# Fitting a helical minibinder to L-asparaginase

A lone tryptophan sits in a loop at the edge of a largely helical site on L-asparaginase from Epsilonproteobacteria. A 64-residue minibinder lay across this site with two helices. Every structure and change in binding described here was a computed estimate, never a measurement.

Target sequence: MIILNTGGTFNKIYDKIKGELIVPPSNQAIEEILQKCALKIPIKGLIYKDSLEFTQNDREELAQTVKELPQKSVIVVHGTDTMDKSAAFIAKQDIDKCIVLTGAMVPYAIDQSEASANLMLAIAKAKLAWESGVFIAMHGNVAEFDTIYKDRQRGVFCLK

Starting binder: DDDDDEDDEKIKQFAREILENVLDAISSTGLSPKIIFNILVSMIKFFDFVEFLLEDNDDDDDDD

Predicted complex (target, then binder):
């Protein structure tokens, strides 16, 4: 299995010069979680953006990378706002892999617990690899991408 | 022979079924992120350890 980093809140850090949260060109949040667990999983940094900034080319690059990778299971760390759009786009490509999107509502750098739990959910699903498909692993749930949604008022992903 | 490989696959399959049941339980119980993390780290490491032992037994026969 492999972890693709595409940015999002999971990866954000506070930039004290700009006075704002930014998505750094870094996989450090994922690396730190894996080191704490003593897990060795390949990481590929692909896109370092908030998912609201994703272009069509970004989603095409993501889907093409998932298709081209040799691994049968791919975890995609992704911003939560357009995670559903990326999941749907990838699903249309009909890729014969277990693909699990995850992310966080709170940056790992601010509170480690949500991001760490969501990544472990995604890793657990990817290890099962029972079936090809596109799944979302968020907030205790692992489900097919179109059976789970972001409840924007509560700030959590819920089963439909 | 083939029976030994078949037993190894049964053990791996059982470990996968346990992990799947743990994921289902987590989904149904609304546990905190810290509890979810700790459960899953333990289960993933146990799963990996089972797979390591089954794969390395063939290699360990060469080592004594």
């Amino acid at each position: 299995m492999i972890i693709l980093n595409t940015g999002g809140t999971f990866n954000k850090i506070y930039d004290k010069i700009k006075g704002e949260l930014i998505v750094p060109p870094s996989n450090q949040a994922i690396e730190e979680i894996l080191q704490k667990c003593a897990l060795k999983i390949p990481i590929k940094g692909l896109i370092y953006k908030d998912s609201l900034e994703f272009t069509q080319n970004d989603r095409e690059e993501l889907a093409q990378t998932v298709k081209e990778l040799p691994q049968k299971s791919v975890i995609v760390v992704h911003g939560t706002d357009t995670m559903d759009k990326s999941a749907a786009f990838i699903a249309k490509q009909d890729i014969d892999k277990c693909i699990v999107l995850t992310g966080a509502m709170v940056p790992y750098a601010i509170d480690q617990s949500e991001a760490s739990a969501n990544l472990m959910l995604a890793i657990a699903k990817a290890k099962l690899a029972w079936e090809s498909g596109v799944f979302i692993a968020m907030h205790g749930n692992v489900a097919e991408f179109d059976t789970i949604y972001k409840d924007r008022q509560r700030g959590v992903f819920c089963l439909k | 022979d083939d029976d030994d490989d078949e037993d190894d696959e049964k053990i791996k399959q059982f470990a996968r079924e346990i992990l799947e049941n743990v994921l289902d339980a987590i989904s149904s119980t609304g546990l905190s992120p810290k509890i979810i993390f700790n459960i899953l780290v333990s289960m993933i490491k146990f799963f990996d350890f089972v797979e390591f032992l089954l794969e390395d037994n063939d290699d360990d026969d060469d080592d004594d």

The binder's first helix faced the target's L128, W130 and G140. Its second ran along the target's helical surface from S113 to K127. Each step edited the template, meaning the best design so far.

## Step 1: E17A/E20A/I26L/F47R

The interface after E17A/E20A/I26L/F47R was predicted to be far less stable. No reliable pose emerged. Binder E20 had rested on target L128, I26 on G140 and F47 on K127, while E17 had no steady partner. Arginine at 47 may have been repelled by that lysine.

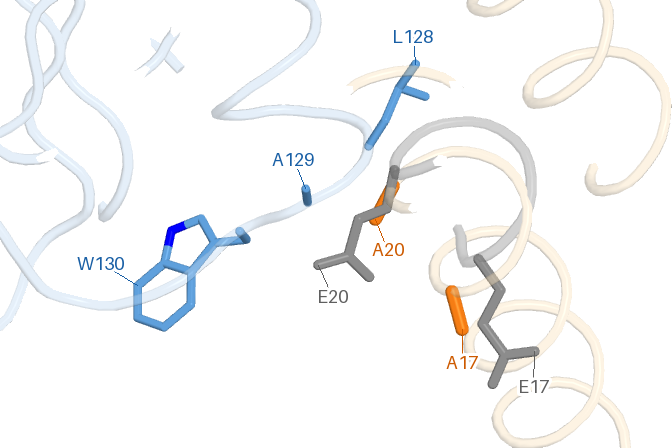
E20A and E17A near target L128, A129 and W130, with old side chains gray, new ones orange and target residues blue. Only one of the repeated predictions is pictured each time, with dashes for its possible hydrogen bonds; the description keeps to bonds found in a majority of the models.

## Step 2: E20Y/P33G/L40E/F47L

Binding was evaluated for E20Y/P33G/L40E/F47L, which sharply hurt predicted binding. The placement became uncertain. Binder L40 had packed against target M120 and L121, where a glutamate would probably be costly to bury. Glycine also removed the proline ring that had met target S113 and E114.

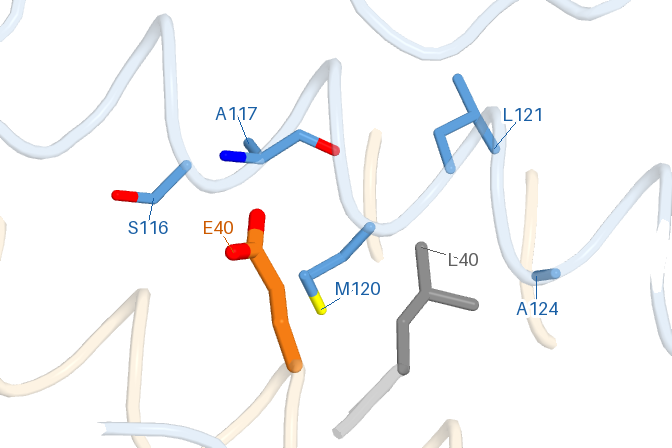
L40E near target A117, M120 and L121.

## Step 3: L19G/E20W/F37L/L40Y

For L19G/E20W/F37L/L40Y, predicted affinity fell far below the template's. No dependable complex was modelled. Binder L19 had covered target A124 and L128, and glycine offers no such cover and tends to weaken helices. F37L also shrank the side chain facing target C37, S116 and M120.

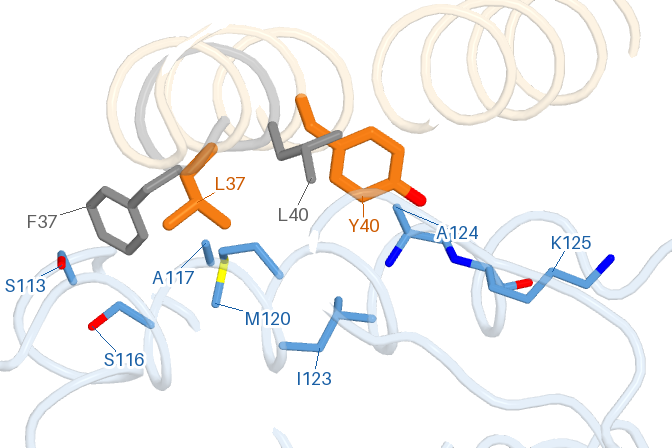
F37L and L40Y laid onto the earlier pose, near target S116, A117 and M120.

## Step 4: S27D/I36V/F37P/L40Y

S27D/I36V/F37P/L40Y gave a much less stable modelled interface. The binder shifted, and its R16 and L19 left target L128. Binder P37 no longer reached target C37 or M120, V36 only grazed A117, and D27 lost serine's hydrogen bond to N141. Binder Y40 still met target M120 and L121, but a mid-helix proline may have distorted the binding face.

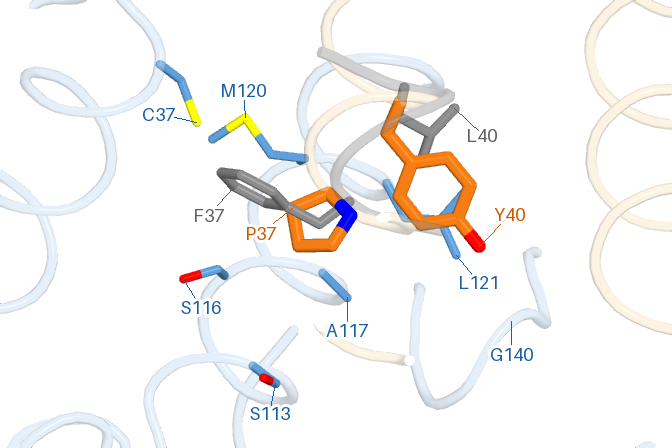
F37P and L40Y near target S116, A117, M120 and L121.

## Step 5: Q13L/L19F/S27L/F37E

When Q13L/L19F/S27L/F37E was evaluated, predicted binding suffered greatly. The pose was unresolved. F37E put a charge where the binder's ring had met target C37 and M120, probably a poor match for these nonpolar side chains. L19F may also have crowded target A124 and L128.

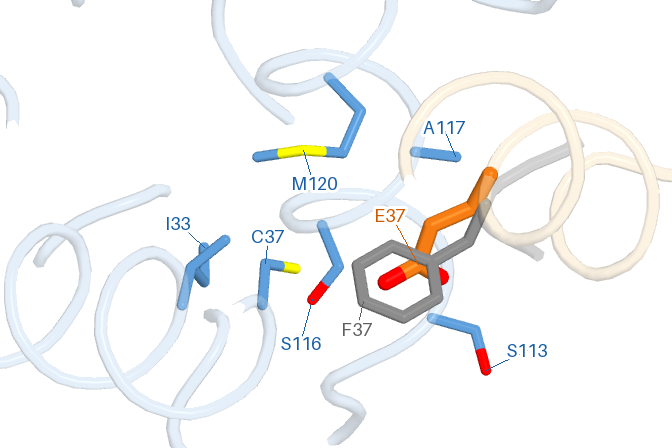
F37E near target C37, S116 and M120.

## Step 6: E17F/L19I/L23I/I26L

Variant E17F/L19I/L23I/I26L had far lower predicted affinity than the template. Binder I19 kept target L128 but lost A124, I23 met V142, and L26 only brushed L121 and G140. Binder R16 and E20 left target L128, although F47 gained it, and F17 found no partner. Swapping leucine and isoleucine moves a branch point, suggesting that shape mattered as well as hydrophobicity.

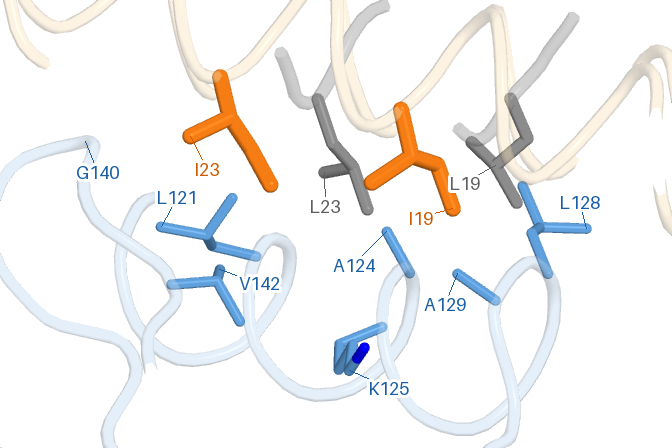
L23I and L19I near target A124, L128 and V142.

## Step 7: E20Q/S27A/I36T/D48T

The interface after E20Q/S27A/I36T/D48T was predicted to be about as stable as before. Binder A27 gave up the hydrogen bond to target N141, and T36 kept A117 but lost L121. Binder T48 hydrogen-bonded to target K127 while E51 took over the salt bridge, perhaps compensating. Binder Q20 stayed on target L128. The starting design remained the template.

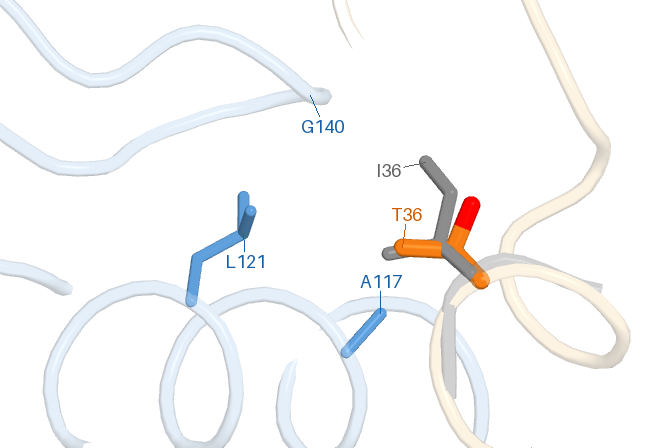
I36T near target A117, L121 and G140.

## Step 8: E20D/L23R/F37V/F47I

Evaluation of E20D/L23R/F37V/F47I indicated severe harm to predicted binding. No trustworthy arrangement was found. Valine at binder position 37 was probably too short to replace the ring against target C37 and M120. L23R also brought a charge close to the target's nonpolar L121, A124 and L128.

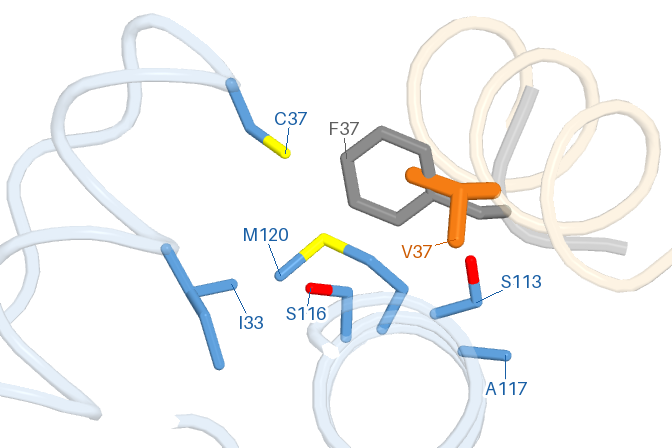
F37V near target C37, S116 and M120.

## Step 9: D2E/R16K/E20Q/V41S

With D2E/R16K/E20Q/V41S, predicted affinity rose above the template's. Binder K16 preserved the packing on target L128 and W130 and added a hydrogen bond to the L128 backbone. Binder Q20 hydrogen-bonded to target W130. Both residues paired a nonpolar stem with a polar tip, which plausibly suited this edge, though E20Q had brought no net gain among the edits of step 7.

Binder S41 largely withdrew from target C37 and M120, K45 lost its hydrogen bond to the C37 backbone, and F37 gained target K36. Binder E2 had no steady contact. All four edits entered the template.

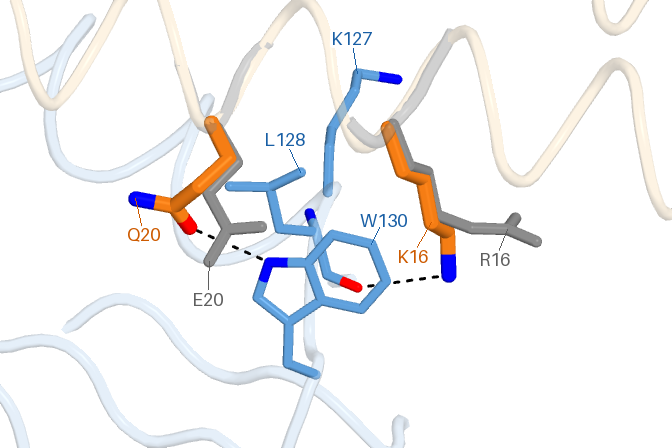
R16K and E20Q near target K127, L128 and W130.

## Step 10: Q13E/K16Y/I26E/P33I

Q13E/K16Y/I26E/P33I left the modelled interface far less stable. Its geometry could not be established. K16Y removed the binder lysine bonded to the backbone of target L128, and I26E replaced a nonpolar contact on target G140 with a charge. Either could have contributed.

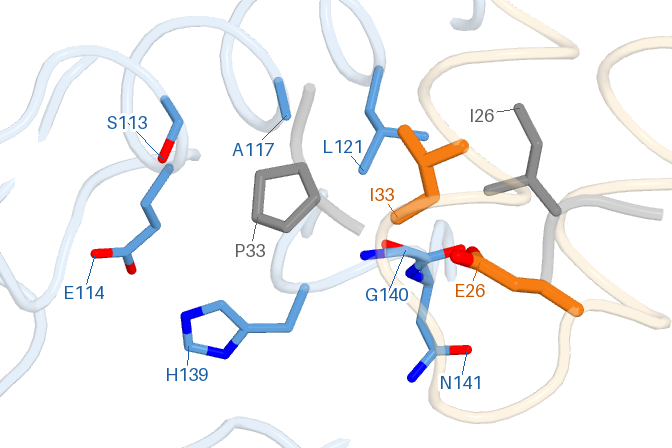
P33I and I26E laid onto the earlier pose, near target S113, E114 and G140.

## Step 11: Q13H/I26M/S27H/P33S

Binding was evaluated for Q13H/I26M/S27H/P33S, which proved strongly detrimental in the prediction. New contacts did form: binder H27 hydrogen-bonded to the backbone of target G140, S33 bonded to S113, and M26 packed on L121. However, binder K16 abandoned target L128 for a salt bridge with E131, L19 lost A124, and H13 left W130. The new bonds apparently did not repay the disturbed packing of the first helix.

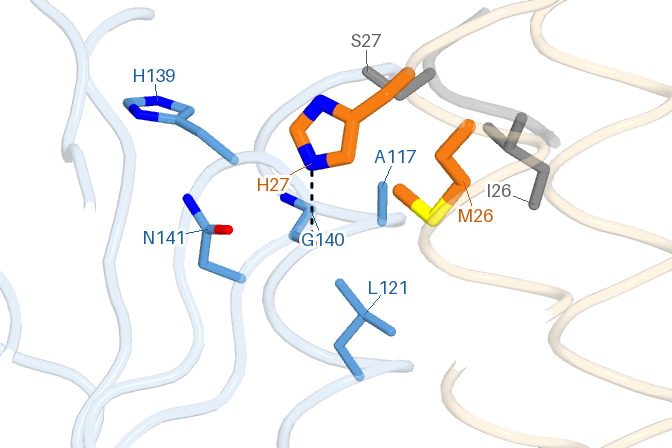
S27H and I26M near target L121, G140 and N141, with the old binder laid onto the new pose.

## Step 12: Q20E/K34E/I36K/D48S

Predicted affinity for Q20E/K34E/I36K/D48S dropped far below the template's. The binder lost the hydrogen bonds from position 20 to target W130 and from K16 to the L128 backbone. Its new K36 scarcely met target A117 and lost L121, while E34 loosened from S113. Binder S48 kept a hydrogen bond to target K127, without the charge pairing. These losses probably outweighed small gains nearby.

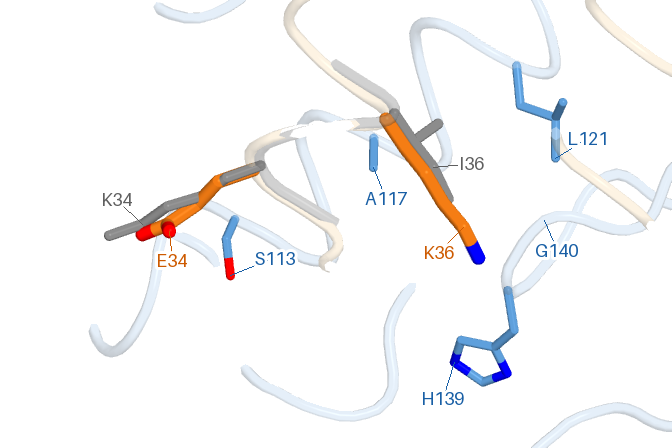
I36K and K34E near target S113, A117 and L121.

## Step 13: K16R/E17A/L19A/L40K

After K16R/E17A/L19A/L40K, the interface was expected to be much less stable. The binder had no convincing placement. Arginine at 16 had been compatible with the starting pose, so suspicion fell more on L19A, which trimmed the cover over target A124 and L128, and L40K, which set a charge against M120 and L121.

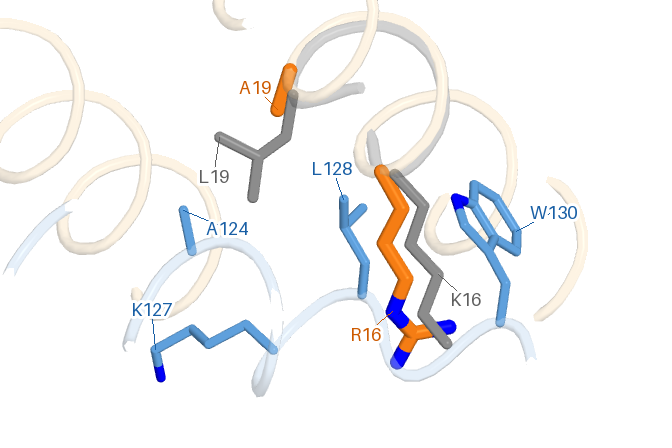
K16R and L19A laid onto the earlier pose, near target A124, L128 and W130.

## Step 14: Q13F/K16I/E17F/P33L

Evaluating Q13F/K16I/E17F/P33L showed a large loss of predicted binding. The pose remained indeterminate. Binder Q13, K16 and E17 had all bordered target W130, and their nonpolar replacements could not form side-chain hydrogen bonds. P33L also removed a proline that may have shaped the start of the second helix.

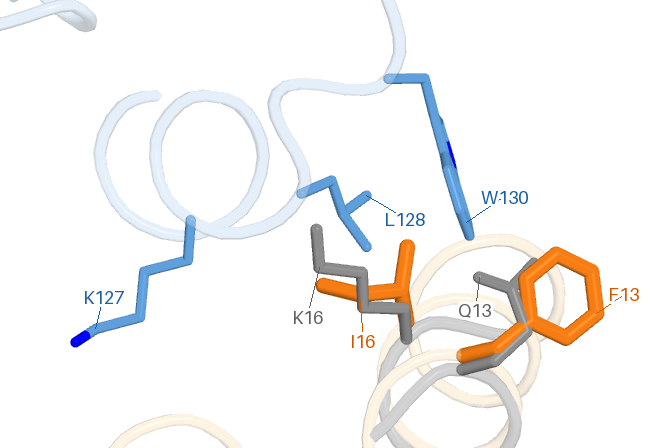
K16I and Q13F laid onto the earlier pose, near target L128 and W130.

## Step 15: E6K/A15L/S27A/K45R

Variant E6K/A15L/S27A/K45R exceeded the template in predicted affinity. Binder E51 gained a salt bridge to target K127, R45 packed on C37 as lysine had, and A27 lost the hydrogen bond to N141. Binder K6 and L15 made no steady target contact. The salt bridge may have helped, as might greater helix stability, but the contacts did not single out a cause. All four edits were carried forward.

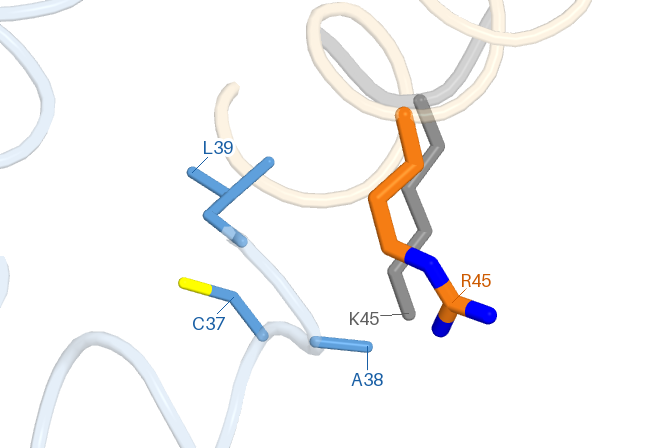
K45R near target C37, A38 and L39.

## Step 16: Q20M/P33A/I44W/D48E

The computed interface after Q20M/P33A/I44W/D48E was far less stable. No credible pose resulted. Binder I44 had fitted among target L39, I123, A124 and K127, a space probably too tight for tryptophan. Q20M also removed the amide that had bonded to target W130.

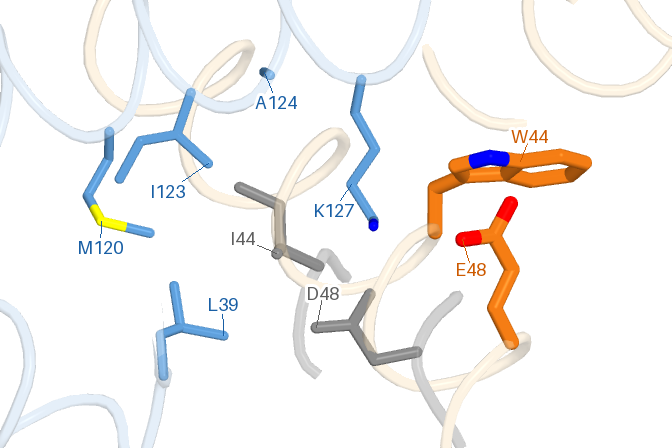
I44W and D48E laid onto the earlier pose, near target L39, I123, A124 and K127.

## Step 17: L23A/I36R/L40M/F47L

Binding was evaluated for L23A/I36R/L40M/F47L, which greatly weakened it in the prediction. The binder's position was left in doubt. L23A shortened the side chain resting on target A124, and I36R introduced a bulky charge against target A117 and L121. Both plausibly disrupted the nonpolar center.

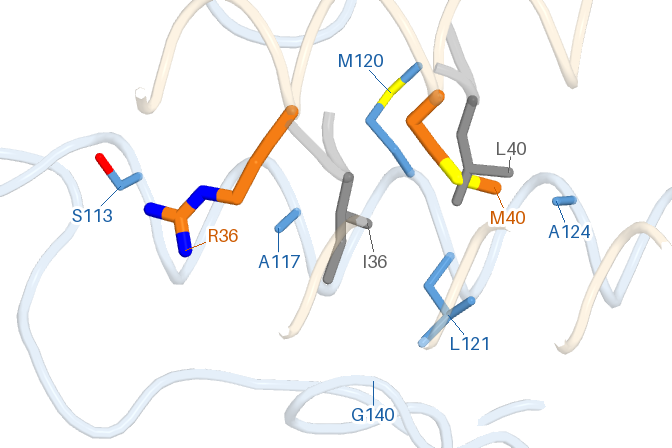
L40M and I36R near target A117, M120 and L121.

## Step 18: Q20M/K34R/L40M/F47L

For Q20M/K34R/L40M/F47L, predicted affinity decreased relative to the template. Binder M20 packed on target L128 and W130 without the hydrogen bond, and K16 lost its bond to the L128 backbone. Binder M40 kept target M120 but lost L121, R34 loosened from S113, and L47 still met K127. New contacts from binder S41, I44 and R45 apparently did not compensate. Since a pose survived with L40M/F47L, the larger loss in step 17 more likely involved L23A or I36R.

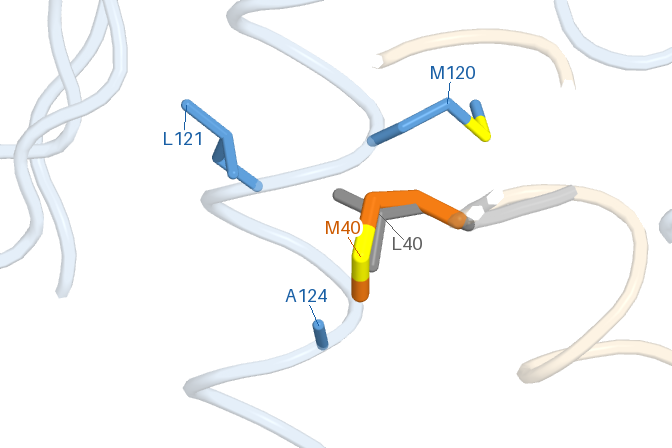
L40M near target M120, L121 and A124.

## What the target wants from a binder

The best design came from step 15. It carried D2E/E6K/A15L/R16K/E20Q/S27A/V41S/K45R and had a confidently modelled interface, with better predicted binding than the start.

Final binder: DEDDDKDDEKIKQFLKEILQNVLDAIASTGLSPKIIFNILSSMIRFFDFVEFLLEDNDDDDDDD

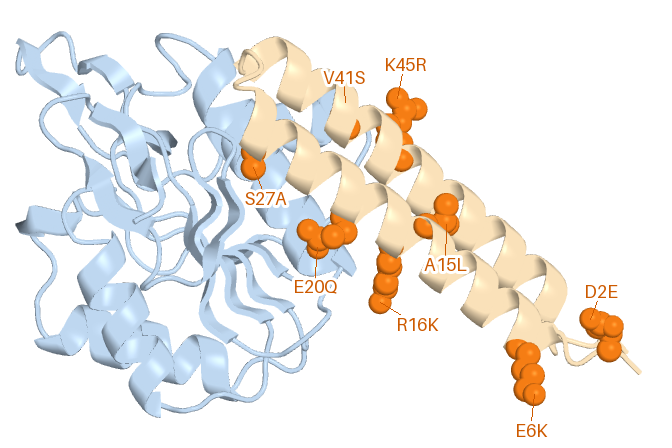
The final complex, with the target pale blue, the binder pale orange and side chains that differ from the start as orange spheres.

Because edits always came in groups, preferences at single positions remained inferences. The predictions favored a closely fitted nonpolar center: binder L19 and L23 on target A124, I36 and L40 on L121, F37 on M120, and I44 between L39 and I123. Binder I26 on target G140 and P33 on S113 and E114 completed that face.

At the rim, they favored long polar side chains: binder K16 and Q20 hydrogen-bonding at target L128 and W130, and acidic D48 and E51 pairing with target K127 beside the binder's F47. Small residues were tolerated at binder positions 27 and 41. The changes to avoid were charges in the center, glycine or proline within the helices, shrinking binder L19 or F37, enlarging I44, and making the residues around target W130 wholly nonpolar.